Substitutions in a nanobody designed against rat extended synaptotagmin-1

The target is a C2 domain of rat extended synaptotagmin-1.

Target sequence: QVNSLIQTQKSSELAAALLSVYLERSEDLPLRKGTKPPSPYAILTVGETSHKTKTVSQTSAPIWEESASFLIRKPHAESLELQVRGEGTGTLGSISLPLSELLQEEQLCLDRWFALSG

Starting nanobody, numbered sequentially along its chain: QVQLQESGGGLVQAGGSLRLSCAASGNTGNIQAAGWYRQAPGKEREFVAGIVGSETVYADSVKGRFTISRDNAKNTVYLQMNSLKPEDTAVYYCAAWQKNRPGPYWGQGTQVTVSS

A model of the two together, with the target as the first chain:
Amino acid sequence: QVNSLIQTQKSSELAAALLSVYLERSEDLPLRKGTKPPSPYAILTVGETSHKTKTVSQTSAPIWEESASFLIRKPHAESLELQVRGEGTGTLGSISLPLSELLQEEQLCLDRWFALSG
Amino acid sequence: QVQLQESGGGLVQAGGSLRLSCAASGNTGNIQAAGWYRQAPGKEREFVAGIVGSETVYADSVKGRFTISRDNAKNTVYLQMNSLKPEDTAVYYCAAWQKNRPGPYWGQGTQVTVSS
């Protein structure tokens, strides 16, 4: 699971927006070989733009506390992709959030835990 | 903490131009993004323009007329507003986001009034 604060700043009549993502931490990430904690980092992607967090050594519950900002030109067609990876081990989990769903939020903000799949 | 101070607002006739400035002070390291928003009386605050690195985006209502830019040496973000219309009348707010904190920081706003 990943705890993330996702905020956007409203564009009242148009699709353009600035999306700010604050990725605080994760927990319960898969262990290597059943017993060894990974060294996780996260990649946030919107379209062709990505942000990679620092790697936190040997933990299934990393604390990143990193923000990324994305300029959004077509929020009805784009998604925020979050992938959590282990250094040397590959994908530990991922989630995709269509930005159209964020635009439906009254406050244009999601502050919650997201379950990773994968 | 980051403090943002807008300037450059005022009264202008339709078709005219104004340049807004947003000066950042305080702990200005790690600012990753900035934007301009506006709010007319009785309306919600709306996005006008944003800048992240060298990339920019504009609301359709201002595209082609407004330009956002930044001067990193002065820690200042600008909004050049050309071909102003009465519907551009609003309080204009600057916002900035830092890399390691949820945001944004907001300025106090500057009034732009466009008369016909």

All structures and outcomes here are computed predictions, not laboratory measurements.

With the starting design as the reference, what does G50V in the binder's CDR2 do?

Result: Predicted binding is sharply reduced. G50 only grazes target L71, and the valine mutant cannot be placed reliably on the target. There may be no room for a branched side chain here.

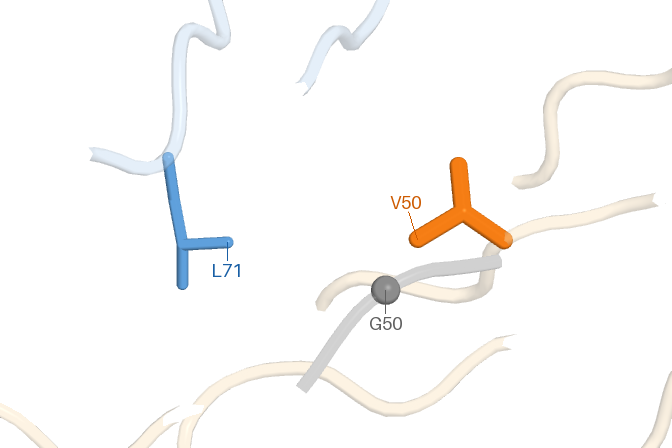
G50V beside target L71, with the old residue in gray, the new one in orange and the target in blue. These views use one predicted model apiece and draw its polar contacts as dashes; some don't hold up in repeat predictions, and the text doesn't count them.

How does G103S, in CDR3, compare with the reference?

Result: The substitution is predicted to be neutral and is not kept. G103 brushes target Q7, while serine finds no consistent partner. Binder Q32 loses its packing against target A68 and its hydrogen bonds to S69, at no apparent cost.

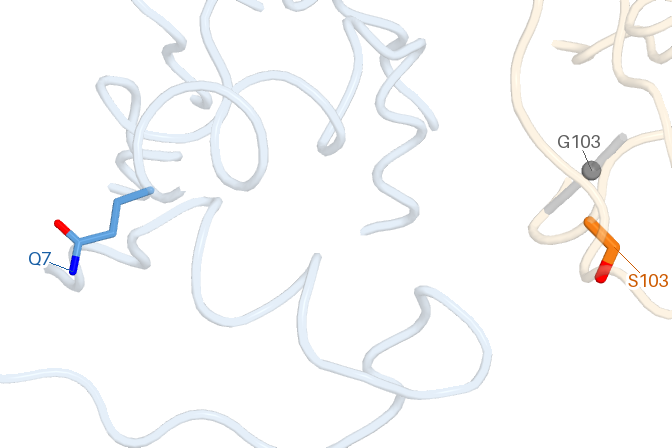
G103S, shown with target Q7.

What happens when V57F puts an aromatic ring in CDR2?

Result: Predicted affinity decreases steeply. V57 rests against target L71, whereas the mutant has no dependable binding mode. Both side chains are hydrophobic, so size or shape is the likely problem.

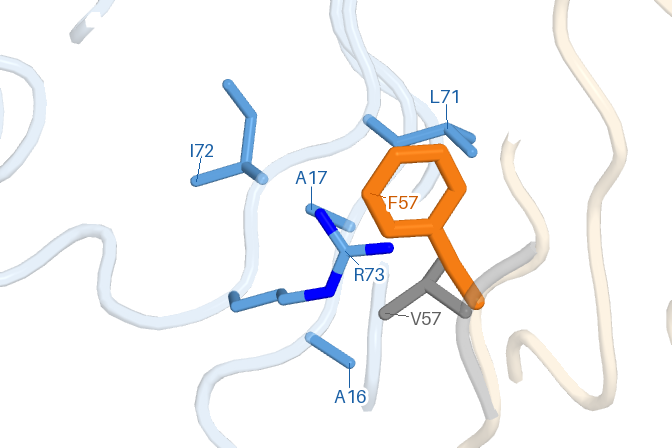
V57F laid onto the reference's pose, with target A16, A17, L71, I72 and R73.

How does the mutant G50L fare?

Result: It is predicted to diminish binding greatly. Glycine's light touch on target L71 again gives way to an uncertain complex. Taken with valine, this suggests that the position needs glycine's small size or backbone freedom.

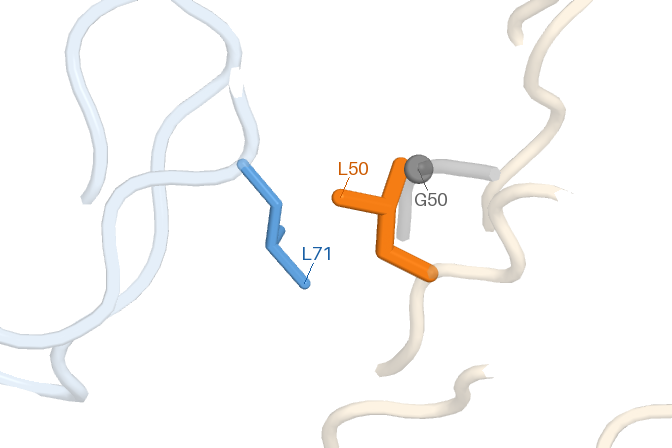
G50L next to target L71.

What is the effect of V52T in CDR2?

Result: It is expected to hurt badly. V52 packs against target L71, and with threonine the binder's placement becomes doubtful. The two side chains have similar shapes, so the cost probably comes from putting a hydroxyl into a hydrophobic contact.

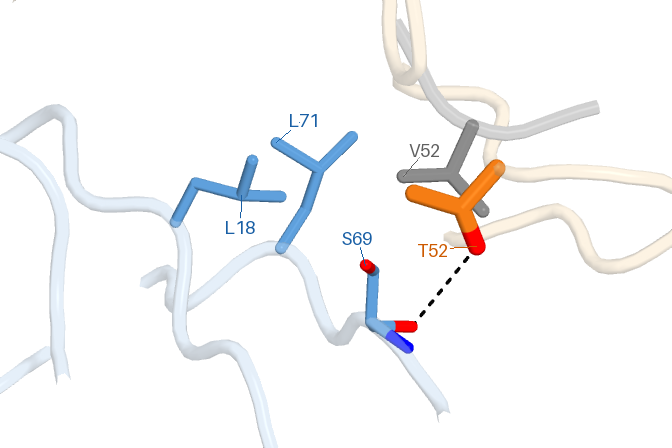
V52T with target L18, S69 and L71.

What follows from W97L in CDR3?

Result: Predicted binding is much reduced. W97 lies across target Q9, L18 and S20, while the mutant yields no trustworthy complex. Leucine is hydrophobic too, but presumably cannot replace the broad, flat ring.

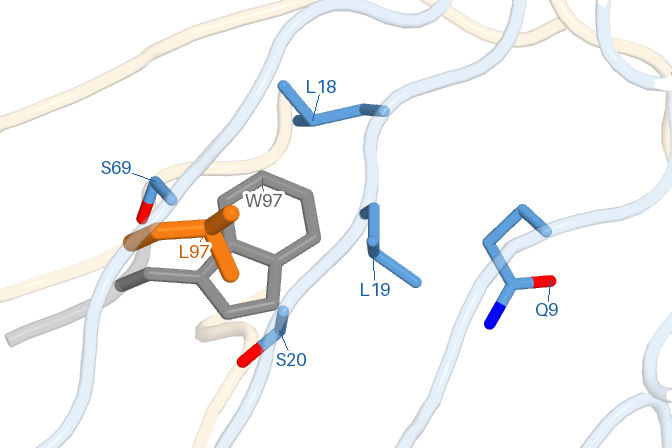
W97L among target Q9, L18, L19, S20 and S69.

What does P102F, further along CDR3, do?

Result: Predicted affinity decreases, and the starting design remains the reference. P102 sits against target L5 and Y22, but the mutant's contacts cannot be assigned with confidence. Proline's compact ring may both fit this patch and hold the loop in shape.

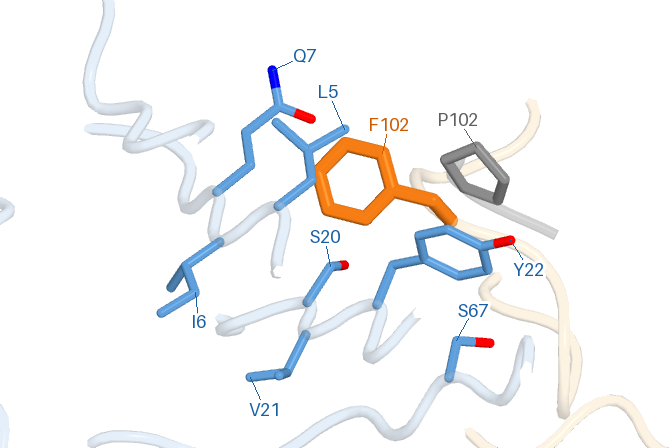
P102F with nearby target residues, including L5, Q7, S20 and Y22.

How does Q32H, in CDR1, compare?

Result: Predicted binding is improved, and this mutant becomes the reference. Q32 packs along target S67, A68 and S69, hydrogen bonding to the backbone of both serines and to the S69 side chain. H32 retains just the S67 packing and the bond to the S69 side chain, and binder P102 loses target L5. These contacts do not explain the gain, though a less flexible side chain may cost less to fix in place.

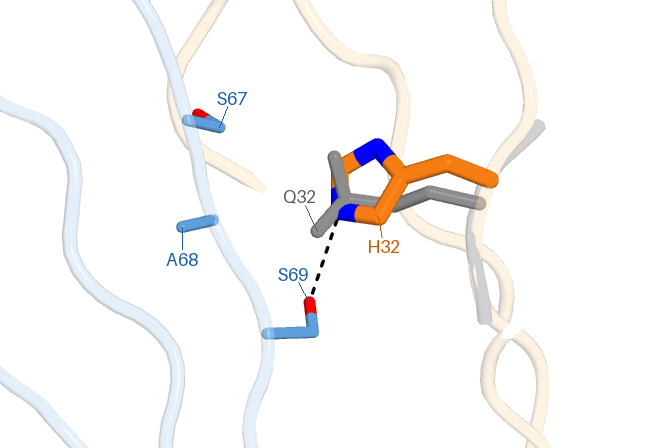
Q32H against target S67, A68 and S69.

With H32 in place, what does N100H in CDR3 do?

Result: Predicted binding is essentially unchanged, so N100 stays. Either residue only skims target Y22, E65 and E66, which suggests a peripheral position.

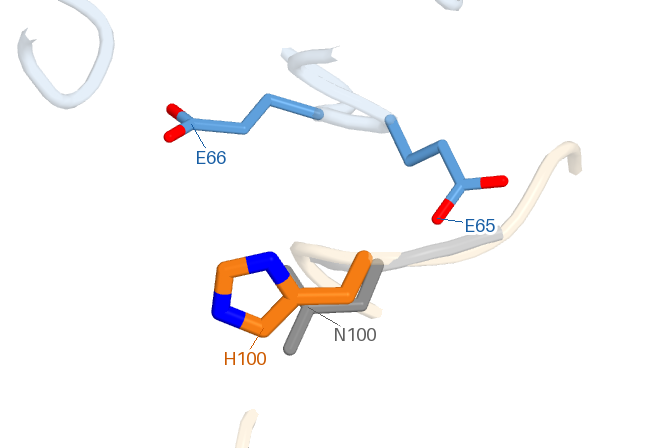
N100H near target E65 and E66.

What happens when T56D adds a negative charge to CDR2?

Result: The substitution is predicted to be neutral and is not carried forward. Both residues hydrogen bond to target R73 through their own backbone, and aspartate gains no salt bridge with that arginine.

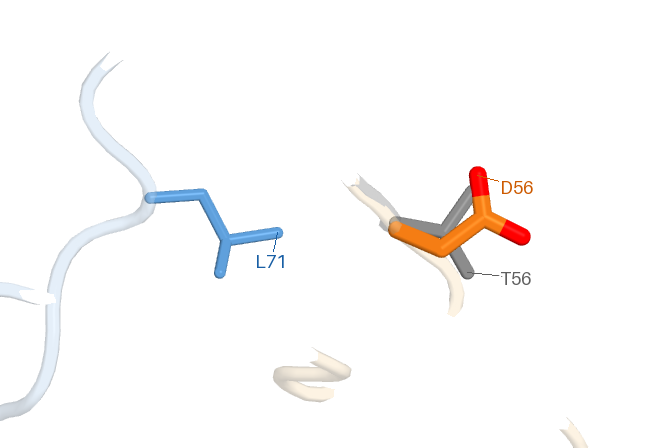
T56D, shown with target L71.

How does W97Y fare?

Result: It is predicted to boost binding and joins Q32H in the reference. In the preceding reference, W97 packs against target L18 and S20 and hydrogen bonds to S20. Tyrosine keeps the packing without that bond, and binder P102 regains target L5. A smaller aromatic ring may cover this patch while letting CDR3 settle more comfortably.

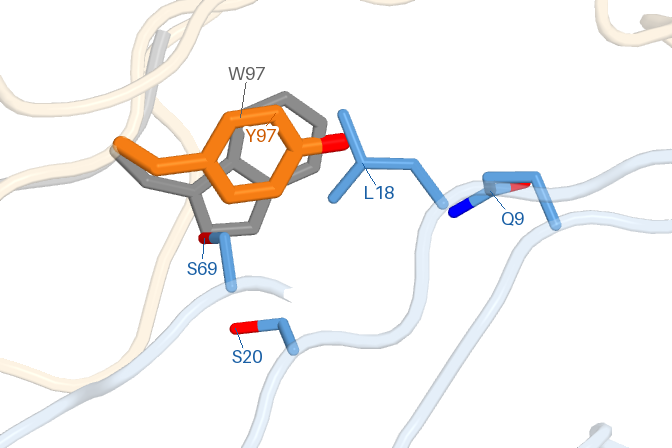
W97Y with target Q9, L18, S20 and S69.

What is the effect of P102Y on this reference?

Result: The substitution is predicted to be deleterious. Tyrosine preserves proline's contacts with target L5 and Y22 and adds a hydrogen bond to target D111. Binder K99 also meets target E66, and binder N100 bonds to the backbone of target E65. The added contacts do not account for the loss, but giving up proline's backbone restraint could explain both this mutant and P102F.

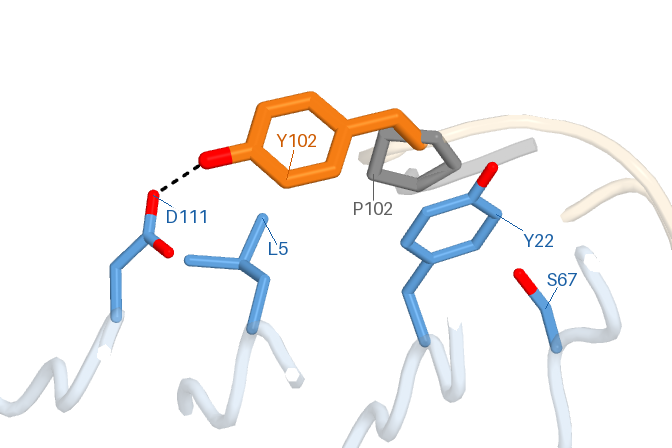
P102Y among target L5, Y22, S67 and D111.

What does N100H do now that the binder carries Y97?

Result: Predicted affinity stays about level, and N100 is again retained. Asparagine lightly touches target Y22, E65 and S67, whereas histidine hydrogen bonds to the E65 backbone. A bond at the rim may do little more than replace one with water.

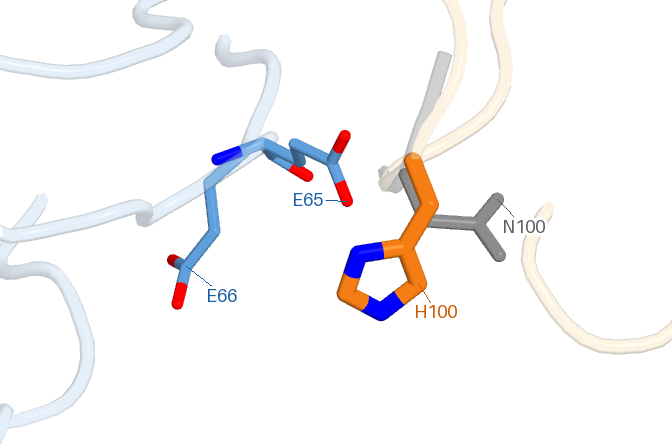
N100H beside target E65 and E66.

How does R101K, in CDR3, compare?

Result: It is expected neither to help nor to hurt, so R101 stays. Arginine and lysine both use their backbone to hydrogen bond with target S67, and both carry a positive charge.

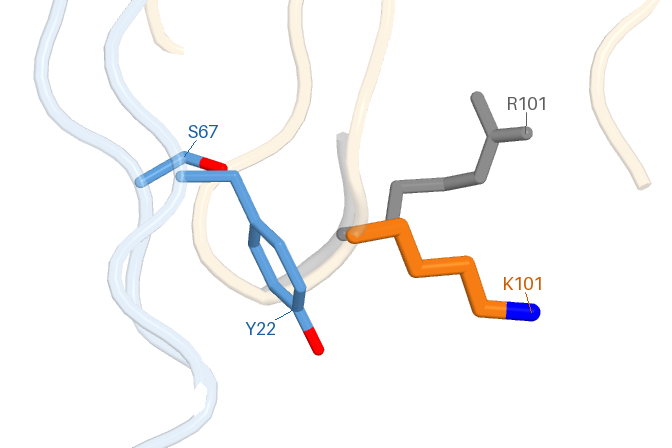
R101K with target Y22 and S67.

What follows from Y97S?

Result: Predicted binding is greatly reduced. Serine hydrogen bonds to target S20, and the backbone of binder Q98 gains a bond to target S67, but tyrosine's packing against target L18 and S20 disappears. Polar contacts apparently cannot make up for the ring.

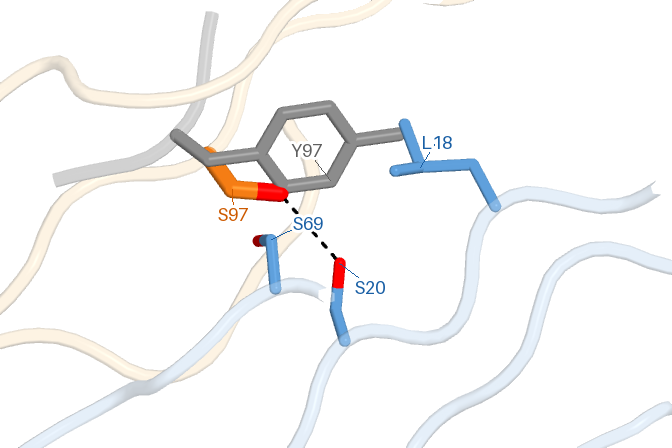
Y97S facing target L18, S20 and S69.

What does Y58M do in CDR2?

Result: Predicted binding is about the same, and Y58 is retained. Both side chains make only glancing contact with target A16, so this ring seems to contribute little to the interface.

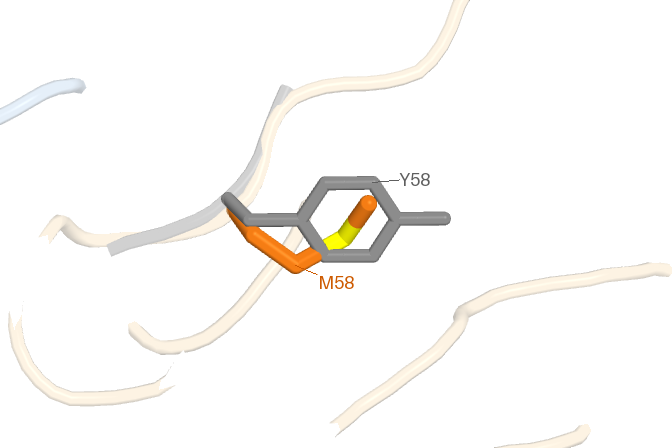
Y58M, with no target residue close enough to be drawn.

How does the mutant Y97N fare?

Result: It is predicted to be strongly deleterious. Asparagine trades tyrosine's packing against target L18 and S20 for hydrogen bonds to S20 and S69. The backbone of binder Q98 gains a bond to target S67, but binder H32 loses its hold on S67 and S69. As with leucine and serine, the missing aromatic ring is the likely cause.

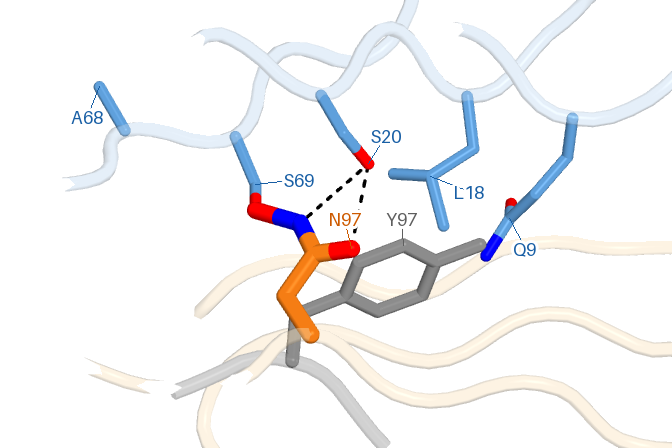
Y97N with target Q9, L18, S20, A68 and S69.

What happens when K99N removes a positive charge from CDR3?

Result: Predicted affinity increases, and the mutant becomes the reference. Asparagine keeps lysine's main-chain hydrogen bond to the backbone of target S67. Meanwhile, binder H32 gains packing against target S69 and a bond to its backbone. The benefit may therefore be indirect, through a closer fit of CDR1 along this strand.

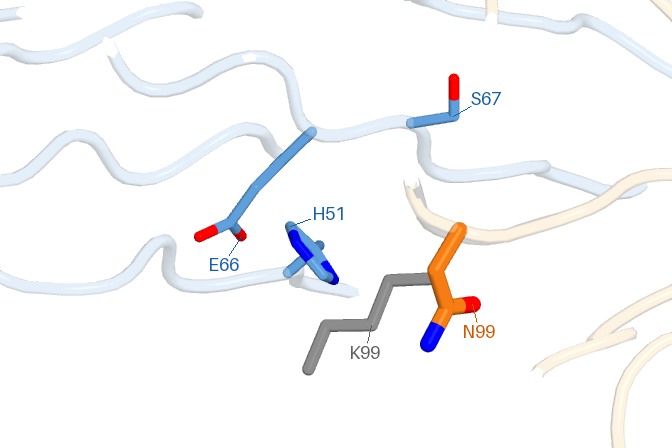
K99N near target H51, E66 and S67.

What is the effect of A59M in CDR2?

Result: The substitution is predicted to be neutral and is not kept. Despite its greater length, methionine just grazes target A16, as alanine does.

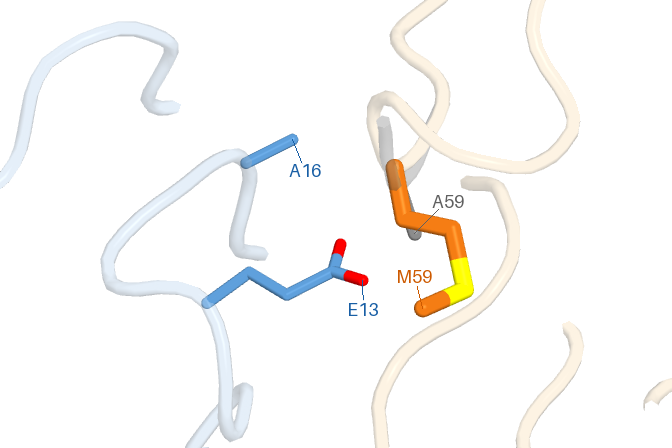
A59M beside target E13 and A16.

The best design overall carries Q32H, W97Y and K99N, and its predicted binding is greatly improved over the start.

Final sequence: QVQLQESGGGLVQAGGSLRLSCAASGNTGNIHAAGWYRQAPGKEREFVAGIVGSETVYADSVKGRFTISRDNAKNTVYLQMNSLKPEDTAVYYCAAYQNNRPGPYWGQGTQVTVSS

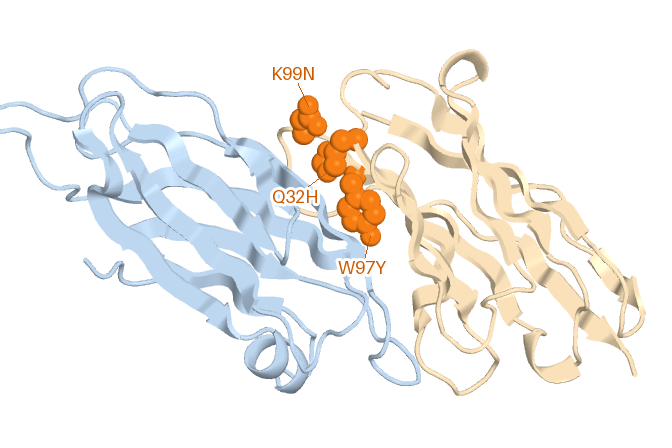
The final complex, with the target in pale blue, the binder in pale orange and the Q32H, W97Y and K99N side chains as orange spheres.

The predictions favor an aromatic ring at binder position 97, over target L18 and S20, with tyrosine ahead of tryptophan. Along the target strand from S67 to S69, they favor histidine at binder position 32, supported by backbone hydrogen bonds from binder positions 99 and 101. Asparagine is preferred to lysine at 99, while arginine and lysine serve about equally at 101.

Around target L71, the favored binder residues are G50 and the compact, hydrophobic V52 and V57. Near target Y22, proline is preferred at binder position 102. The modelled interface also includes framework contacts that no mutant tests: binder F47 against target A16, A17 and L18, binder Y37 and W106 against target Q9, and binder E46 bonded to target S12.

The substitutions tried at binder positions 56, 58, 59, 100 and 103 make little predicted difference. The predictions argue against added bulk at 50 or 57, a polar group at 52, an aromatic replacement at 102 and loss of the ring at 97, even when new hydrogen bonds come in exchange.